# Fitting a helical minibinder to GreA

A binder at this site on transcription elongation factor GreA, from Candidatus Falkowbacteria, has to cover nonpolar side chains that lie among charged groups and exposed backbone. The chemical problem is to bury the former without depriving the latter of polar partners.

Target sequence: MSDHIILTEEGKVKLEKELEQIKKVRLPAVIEKIEQAKEMGDLSENAEYHDAKDEQGLMMARASEIEGCLKIAIISEPNTSTDEVGMGSCFIAEDATGNRKEYTVVGFNEADPAVGRISNESPIGQAFMNKKPGETVEFEAPRGTIVFKIIEIK

The starting design, an 80-residue minibinder that meets the target with two helices: SDDDAEIRLLKRLIARYARQLRAAIREHARAVREARRNGEEDDEEAEAELFELEIEIFIIQDGLYHVIELLIRVIRRKRQ

This is the structural model for those sequences.
């Protein structure tokens, strides 16, 4: 059981950059949109004002999420010495149709499966751990078996 | 306190992954309908596109269910 969130050094830097982008760029821009919408008068029917307020709320929620993650994070050393998938590894996998995509194994708190950042603790992440270029992994899916071949570990 | 922060993080991840999953499922359904409407069910490029979308759905599902499992574990630990 873990009282902490495990991050790679790269993962921490990426979260810090996103937080800074939110604080220095996105929030000031949204605040400016809110002020411009206020100059138009009747705020109760101002869709631009309400859209900007919603955007502000989403940015603040994301910033709070990142800050919470960073407070309880412990830095894990990245995979540094082998030709095999490990924590923090970035690799290229090829599916049965020949499509190649880049994946990165990360801690669950840094995971974003929609963009290929796969948790090392998930079933898919575990299947890739310790695999070498040329090896394959298989998964059962409703449409049939999904097979990935590891092409290159970057 | 640390458990509370972890619970909030896991709930936010679940909400985000659920939105991503719904969007991916809709995109796949749209692609299936388009292929059927155009008579492209046997086209290799169309089949590869559908397979890519199915892989995206599978990967998002894997991540979502894992985060849900983690949340359940944290809640059980907090009760103890």
């Amino acid at each position: 059981m873990s009282d902490h969130i495990i991050l790679t050094e790269e993962g921490k830097v990426k979260l810090e950059k996103e937080l800074e982008q939110i604080k220095k760029v996105r929030l000031p821009a949204v605040i400016e949109k809110i002020e411009q919408a206020k100059e138009m008068g009747d705020l109760s029917e101002n869709a631009e004002y309400h859209d900007a307020k919603d955007e502000q709320g989403l940015m603040m929620a994301r910033a709070s999420e990142i800050e919470g993650c960073l407070k309880i994070a412990i830095i894990s050393e990245p995979n540094t010495s082998t030709d095999e998938v490990g924590m923090g590894s970035c690799f290229i996998a090829e599916d049965a149709t020949g499509n190649r995509k880049e994946y990165t194994v990360v801690g669950f708190n840094e995971a974003d499966p929609a963009v290929g950042r796969i948790s090392n603790e998930s079933p898919i992440g575990q299947a890739f751990m310790n695999k070498k270029p040329g090896e394959t992994v298989e998964f059962e899916a409703p449409r049939g078996t999904i097979v990935f071949k590891i092409i290159e570990i970057k | 306190s640390d458990d509370d922060a972890e619970i909030r993080l896991l709930k936010r991840l679940i909400a985000r992954y659920a939105r991503q999953l719904r969007a991916a499922i809709r995109e796949h359904a749209r692609a299936v309908r388009e292929a059927r409407r155009n008579g492209e069910e046997d086209d290799e490029e169309a089949e590869a596109e559908l397979f890519e979308l199915e892989i995206e759905i599978f990967i998002i599902q894997d991540g979502l269910y894992h985060v849900i499992e983690l949340l359940i574990r944290v809640i059980r630990r907090k009760r103890q």

All structures and outcomes here are computed, and none has been checked by experiment. Each trial mutates the working design, the best binder so far, and is compared with it.

## The second helix and its nonpolar and polar partners

Trial 1 changes Phe58 to Met and Ile60 to His. With these mutations, the binder is predicted to bind far worse. In the working design, Phe58 rests against the target's Ile124, Phe139, Ala141 and Ile146, and Ile60 against its Pro113 and Ala114. The variant has no reliable modelled placement, so either the flexible methionine or the polar histidine could be responsible.

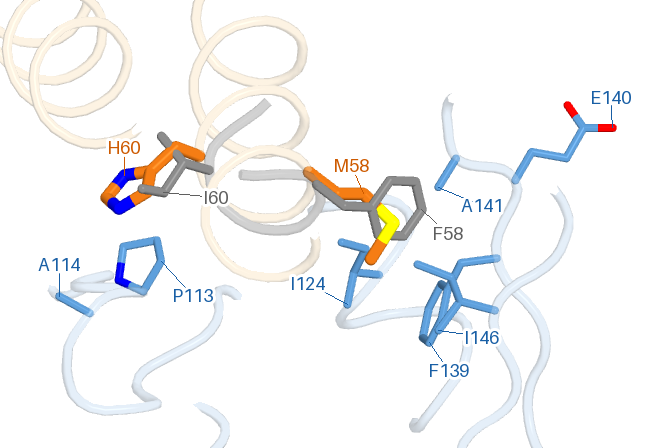
Phe58 to Met and Ile60 to His near Pro113, Ala114, Ile124, Phe139 and Ile146, with old side chains gray, new ones orange and target residues blue. The close-ups each come from a single predicted structure, whose polar contacts are dashed; only those that persist from model to model count as bonds in the text.

Trial 2 changes Arg16 to Ile and Glu54 to Gln. On this prediction, binding would be about the same. Arg16 only grazes the target's Ala111, and isoleucine finds no lasting partner. Gln54 still lies against the target's Arg143 but gives up the salt bridge, which therefore seems dispensable.

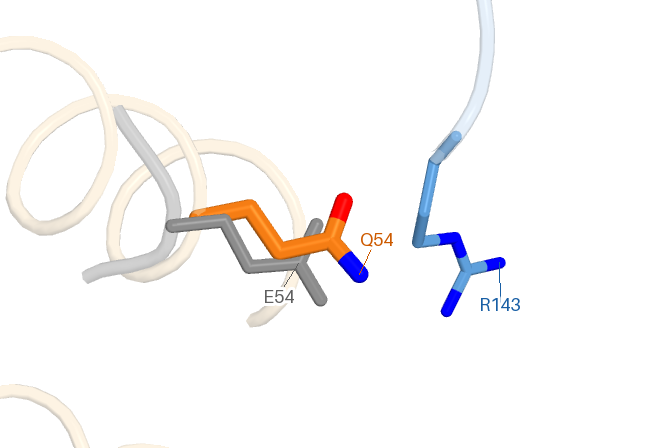
Glu54 to Gln beside the target's Arg143.

Trial 3 changes Asp62 to Tyr and His66 to Trp. Predicted affinity falls sharply. Asp62 hydrogen-bonds to the target's Ser122 and Ile124 backbone, while His66 lies on its Glu121 and Ser122. Two bulky rings may overfill this polar spot, though the variant's position is too uncertain to show it.

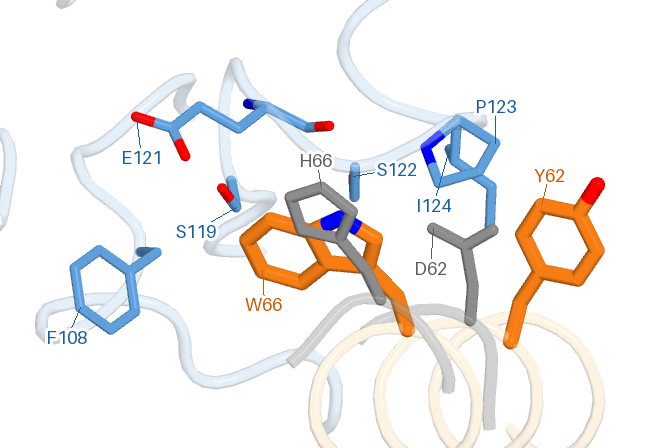
Asp62 to Tyr and His66 to Trp near the target's Glu121, Ser122, Pro123 and Ile124.

Trial 4 changes Glu47 to Asp and His66 to Met. The variant's computed affinity is lower. Asp47 preserves the salt bridge to the target's Arg143, and Met66 extends beyond histidine's partners to the target's Phe108 and Ser119. These wider contacts leave the decline unexplained, and the starting design remains the working design.

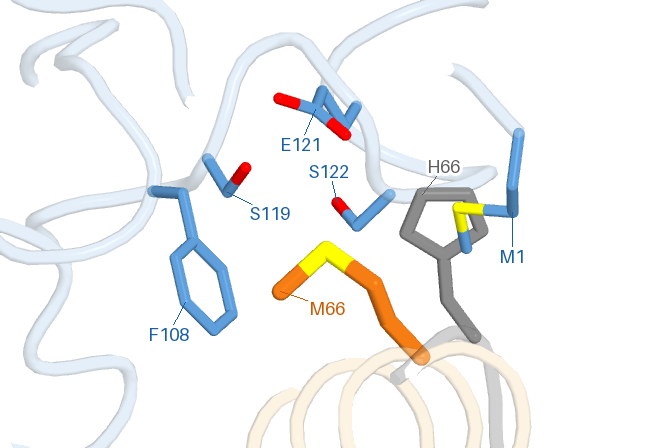
His66 to Met among the target's Phe108, Ser119, Glu121 and Ser122.

## Around the target's strands and Phe108

Trial 5 changes Phe51 to Leu and Leu70 to Met. After these mutations, the binder is expected to bind tighter. The smaller Leu51 keeps the ring's contacts with the target's Asp95 and Thr97, while Met70 stays on the target's Phe108 and also reaches its Met1. On the first helix, binder Leu9 gains contact with Phe108, and binder Arg12 hydrogen-bonds to the target's Ala61 backbone. Both helices may be settling more snugly, though neither mutation can be credited alone. Both join the working design.

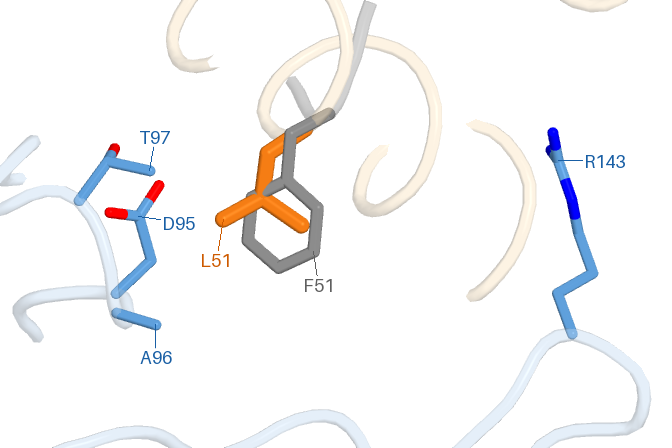
Phe51 to Leu beside the target's Asp95, Ala96 and Thr97.

Trial 6 changes Leu10 to Met and Glu52 to Pro. The pair leaves predicted affinity essentially as it is. Met10 nearly loses leucine's contact with the target's Phe108. Glu52, by now only brushing the target's Asn99 and Lys101, gives way to a proline that rests on Asn99. Proline usually strains a helix, but no net penalty appears. Neither mutation is kept.

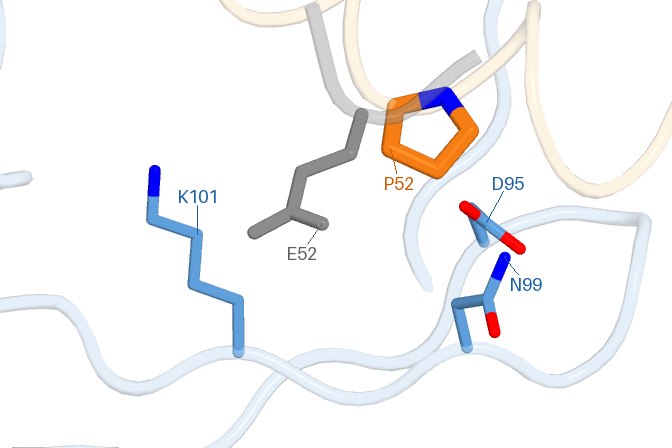
Glu52 to Pro near the target's Asp95, Asn99 and Lys101.

Trial 7 changes Glu54 to His and Glu56 to His. With both in place, the binder is predicted to bind better. His54 trades the salt bridge for packing against the target's Arg143 and Ile146, and His56 settles on the target's Ala114, which glutamate hardly reached. Since Gln54 removed the same charge without evident benefit, the gain may come from ring packing or from losing the charge at 56. Both histidines are carried forward.

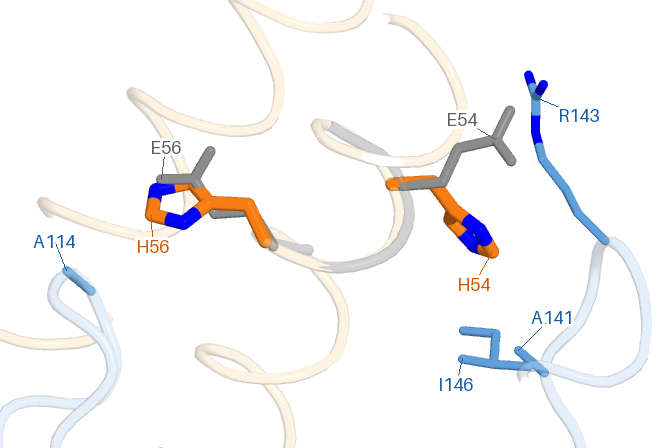
Glu54 to His and Glu56 to His with the target's Ala114, Ala141, Arg143 and Ile146.

## The target's loop from Ala111 to Ala114

Trial 8 changes Arg12 to Tyr and Tyr17 to Met. On this prediction, binding would be little different. Position 12 moves from a faint contact with the target's Glu65 to packing on its Arg62. Met17 loses tyrosine's hydrogen bond to the target's Ala111 backbone but covers Ala111 and Pro113. Binder Arg16 now bonds to that backbone, perhaps compensating. The working design is unchanged.

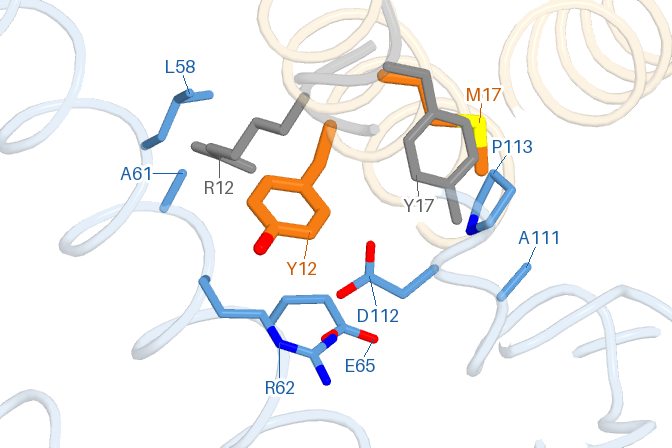
Arg12 to Tyr and Tyr17 to Met near the target's Arg62, Glu65, Ala111 and Pro113.

Trial 9 changes Tyr17 to Leu and Arg77 to Ala. Predicted affinity goes down. Leu17 touches the target's Pro113 but cannot bond to its Ala111, and this time no substitute bond appears. Ala77 also forfeits a salt bridge to the target's Asp3. Either loss could matter, and the pair is dropped.

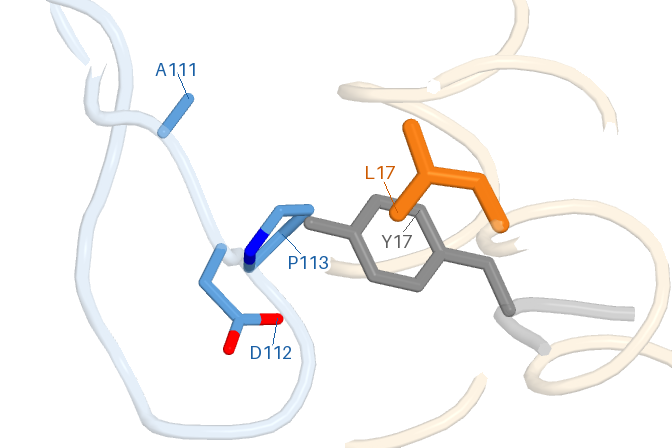
Tyr17 to Leu beside the target's Ala111, Asp112 and Pro113.

## The polar patch at the target's Ser122

Trial 10 changes Glu6 to Arg and Asp62 to Trp. The variant's computed affinity is far lower. Position 6 makes only glancing contacts before and after. Trp62 lies on the target's Pro123, but the hydrogen bonds to its Ser122 and Ile124 backbone are gone. Together with trial 3, this suggests that a large ring cannot replace a small carboxylate able to accept those bonds.

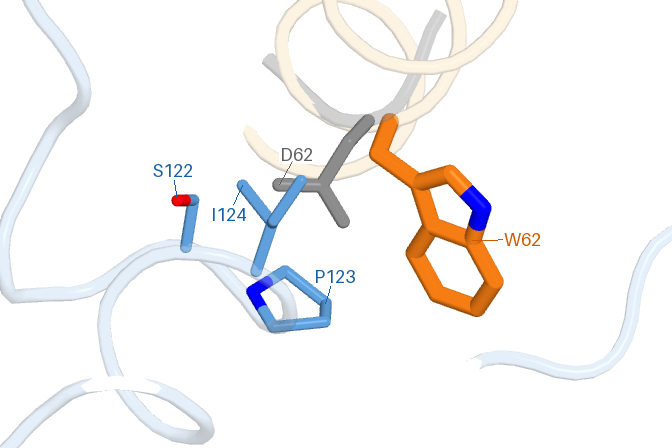
Asp62 to Trp against the target's Ser122, Pro123 and Ile124.

Trial 11 changes Leu51 to Glu and His66 to Ser. Afterwards, the binder is expected to bind much as before. Of the target's Asp95, Ala96 and Thr97, position 51 retains only Thr97, while Ser66 keeps the target's Ser122 and loses its Glu121. Both positions appear to tolerate reduced contact, but neither mutation is adopted.

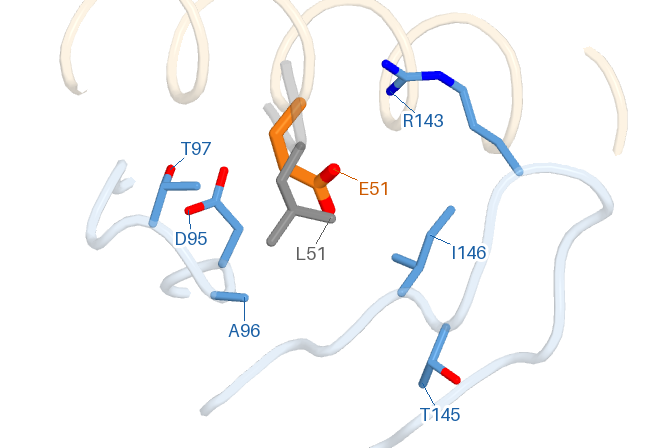
Leu51 to Glu near the target's Asp95, Ala96, Thr97 and Arg143.

## The binder's amino terminus and the middle of its second helix

Trial 12 changes Ala5 to Val and Ile59 to Val. The pair improves predicted affinity. Val5 reaches the target's Gly68, where alanine had no stable contact; glycine's lack of a side chain leaves room for a nonpolar group. Val59 stays on the target's Pro113 but withdraws from its Tyr103, and binder Leu9 gains the target's Asn109. The added packing or a roomier fit at 59 could each contribute. Both valines enter the working design.

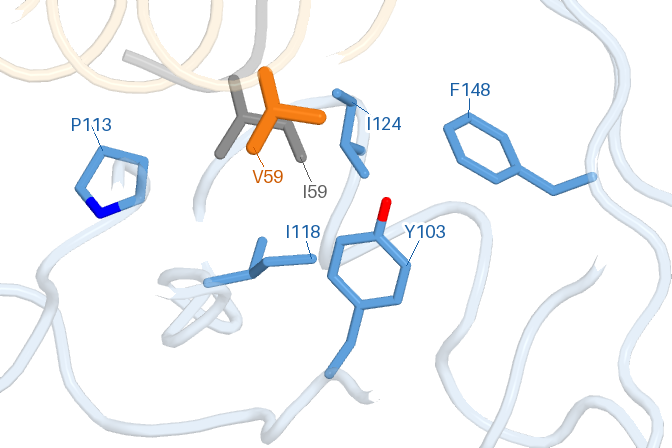
Ile59 to Val among the target's Tyr103, Pro113, Ile118 and Ile124.

Trial 13 changes Asp2 to Arg and Phe58 to Val. With these mutations, the binder is predicted to bind about equally well. Arg2 keeps the target's Ile72 and hydrogen-bonds to its Asp3 backbone, while binder Arg77 loses its salt bridge to Asp3. Val58 misses the target's Ile124 but retains Phe139, Ala141 and Ile146. A ring seems optional here, so its removal alone probably does not explain trial 1. The working design stands.

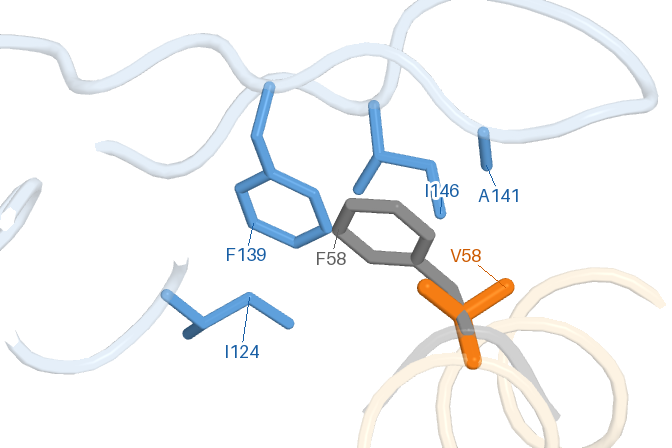
Phe58 to Val facing the target's Ile124, Phe139, Ala141 and Ile146.

Trial 14 changes Asp2 to Arg and Ile57 to Val. On this prediction, binding would again be about the same. Arg2 repeats its exchange of contacts at the target's Asp3, and neither side chain at 57 engages the target consistently. Arg2 thus looks neutral and is unlikely to have masked a large cost from Val58. Neither mutation is retained.

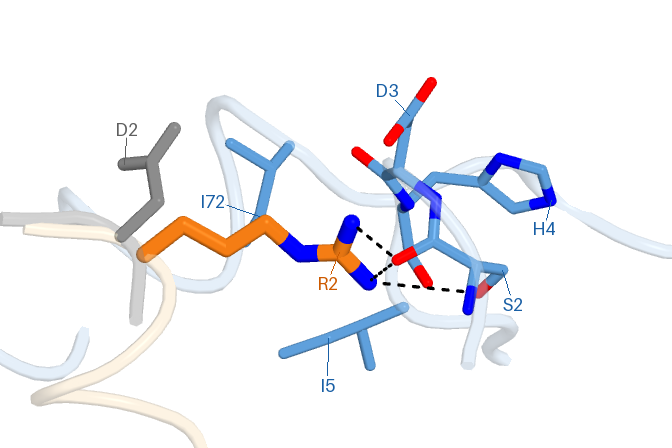
Asp2 to Arg near the target's Ser2, Asp3, His4 and Ile72.

Trial 15 changes Ala48 to Glu and Phe58 to Asp. Predicted affinity drops. Glu48 stays on the target's Thr97 but loses a backbone hydrogen bond to its Asn99. Asp58 forms a salt bridge with the target's Arg143 while abandoning its Ile124 and Phe139. That bridge probably cannot repay the lost packing and the cost of placing a charge on a nonpolar surface. The pair is set aside.

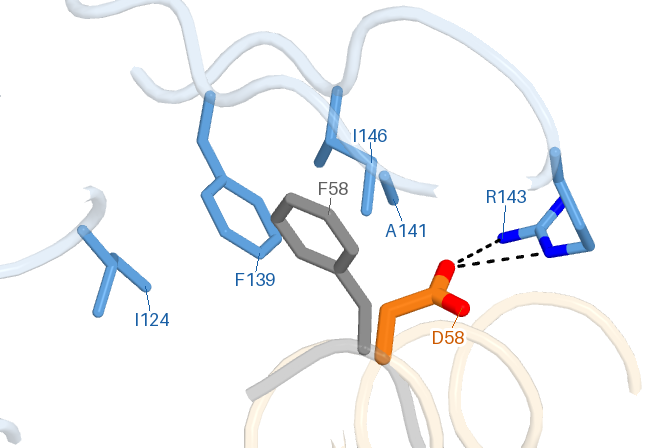
Phe58 to Asp with the target's Ile124, Phe139, Arg143 and Ile146.

## The first helix along the target's Phe108 and neighbouring loop

Trial 16 changes Gln20 to Tyr and His66 to Gln. The variant's computed affinity is reduced. Tyr20 keeps the target's Ala114 but loses the hydrogen bond to its Asp112. Gln66, like Met66 earlier, reaches the target's Phe108, while binder Leu9 loses both Phe108 and Asn109. The missing bond or a shifted first helix may be the cause, and the working design stays as it is.

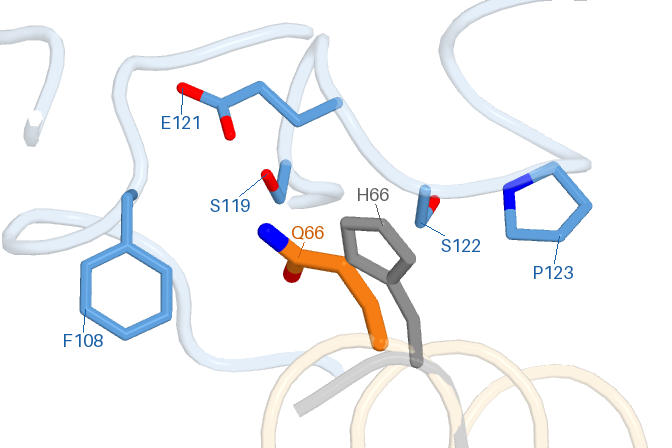
His66 to Gln near the target's Phe108, Glu121 and Ser122.

Trial 17 changes Leu10 to Ile and Tyr17 to Ile. After these mutations, the binder is expected to bind more loosely. Ile10 still meets the target's Phe108, but Ile17 holds only its Pro113, leaving Ala111 without the hydrogen bond. Binder Val5 and Leu9 also lose contacts. As with Leu17, a branched side chain may be a poor anchor for this helix. The pair is not kept.

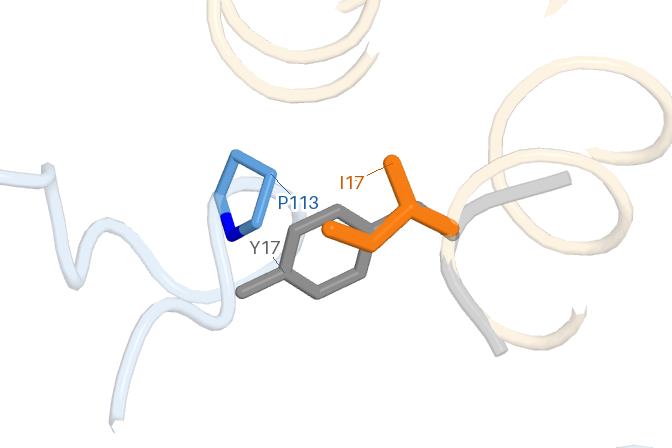
Tyr17 to Ile at the target's Pro113, with the old binder superimposed on the new pose.

## The whole interface

The best design comes from trial 12. It carries Val5, Leu51, His54, His56, Val59 and Met70, has a confidently modelled interface, and is predicted to bind far better than the starting design.

Final sequence: SDDDVEIRLLKRLIARYARQLRAAIREHARAVREARRNGEEDDEEAEAELLELHIHIFVIQDGLYHVIEMLIRVIRRKRQ

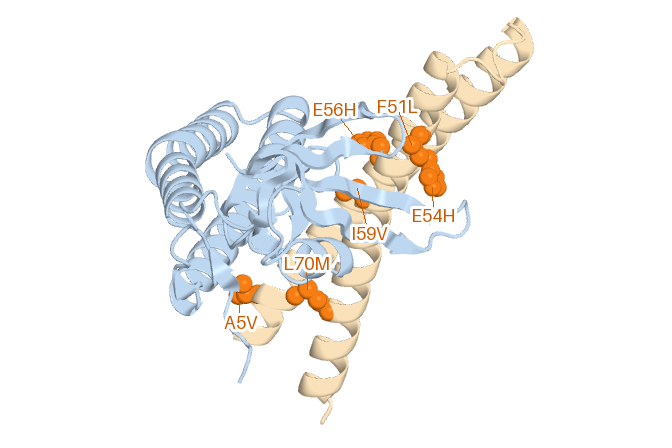
The final complex, with the target pale blue, the binder pale orange and side chains that differ from the start as orange spheres.

Because the mutations came in pairs, preferences at single positions are inferences. The predictions favor nonpolar side chains at binder positions 55 and 58, facing the target's patch around Phe139, Ile146 and Phe148; either phenylalanine or valine serves at 58. Binder Leu9, Leu10, Leu13 and Met70 cover the target's Phe108. Fit improves with modest changes in pairs: Leu51 with Met70, His54 with His56, and Val5 with Val59.

The polar anchors they favor are binder Asp62, bonded to the target's Ser122 and Ile124 backbone, Gln20, bonded to its Asp112, and a donor for its Ala111 backbone, such as Tyr17. They argue against large rings at 62, a negative charge at 58, leucine or isoleucine at 17, and combining Met58 with His60. At 66, histidine or serine appears safer than methionine, glutamine or tryptophan. A salt bridge from 54 or 58 to the target's Arg143 appears not to be worth sacrificing packing for.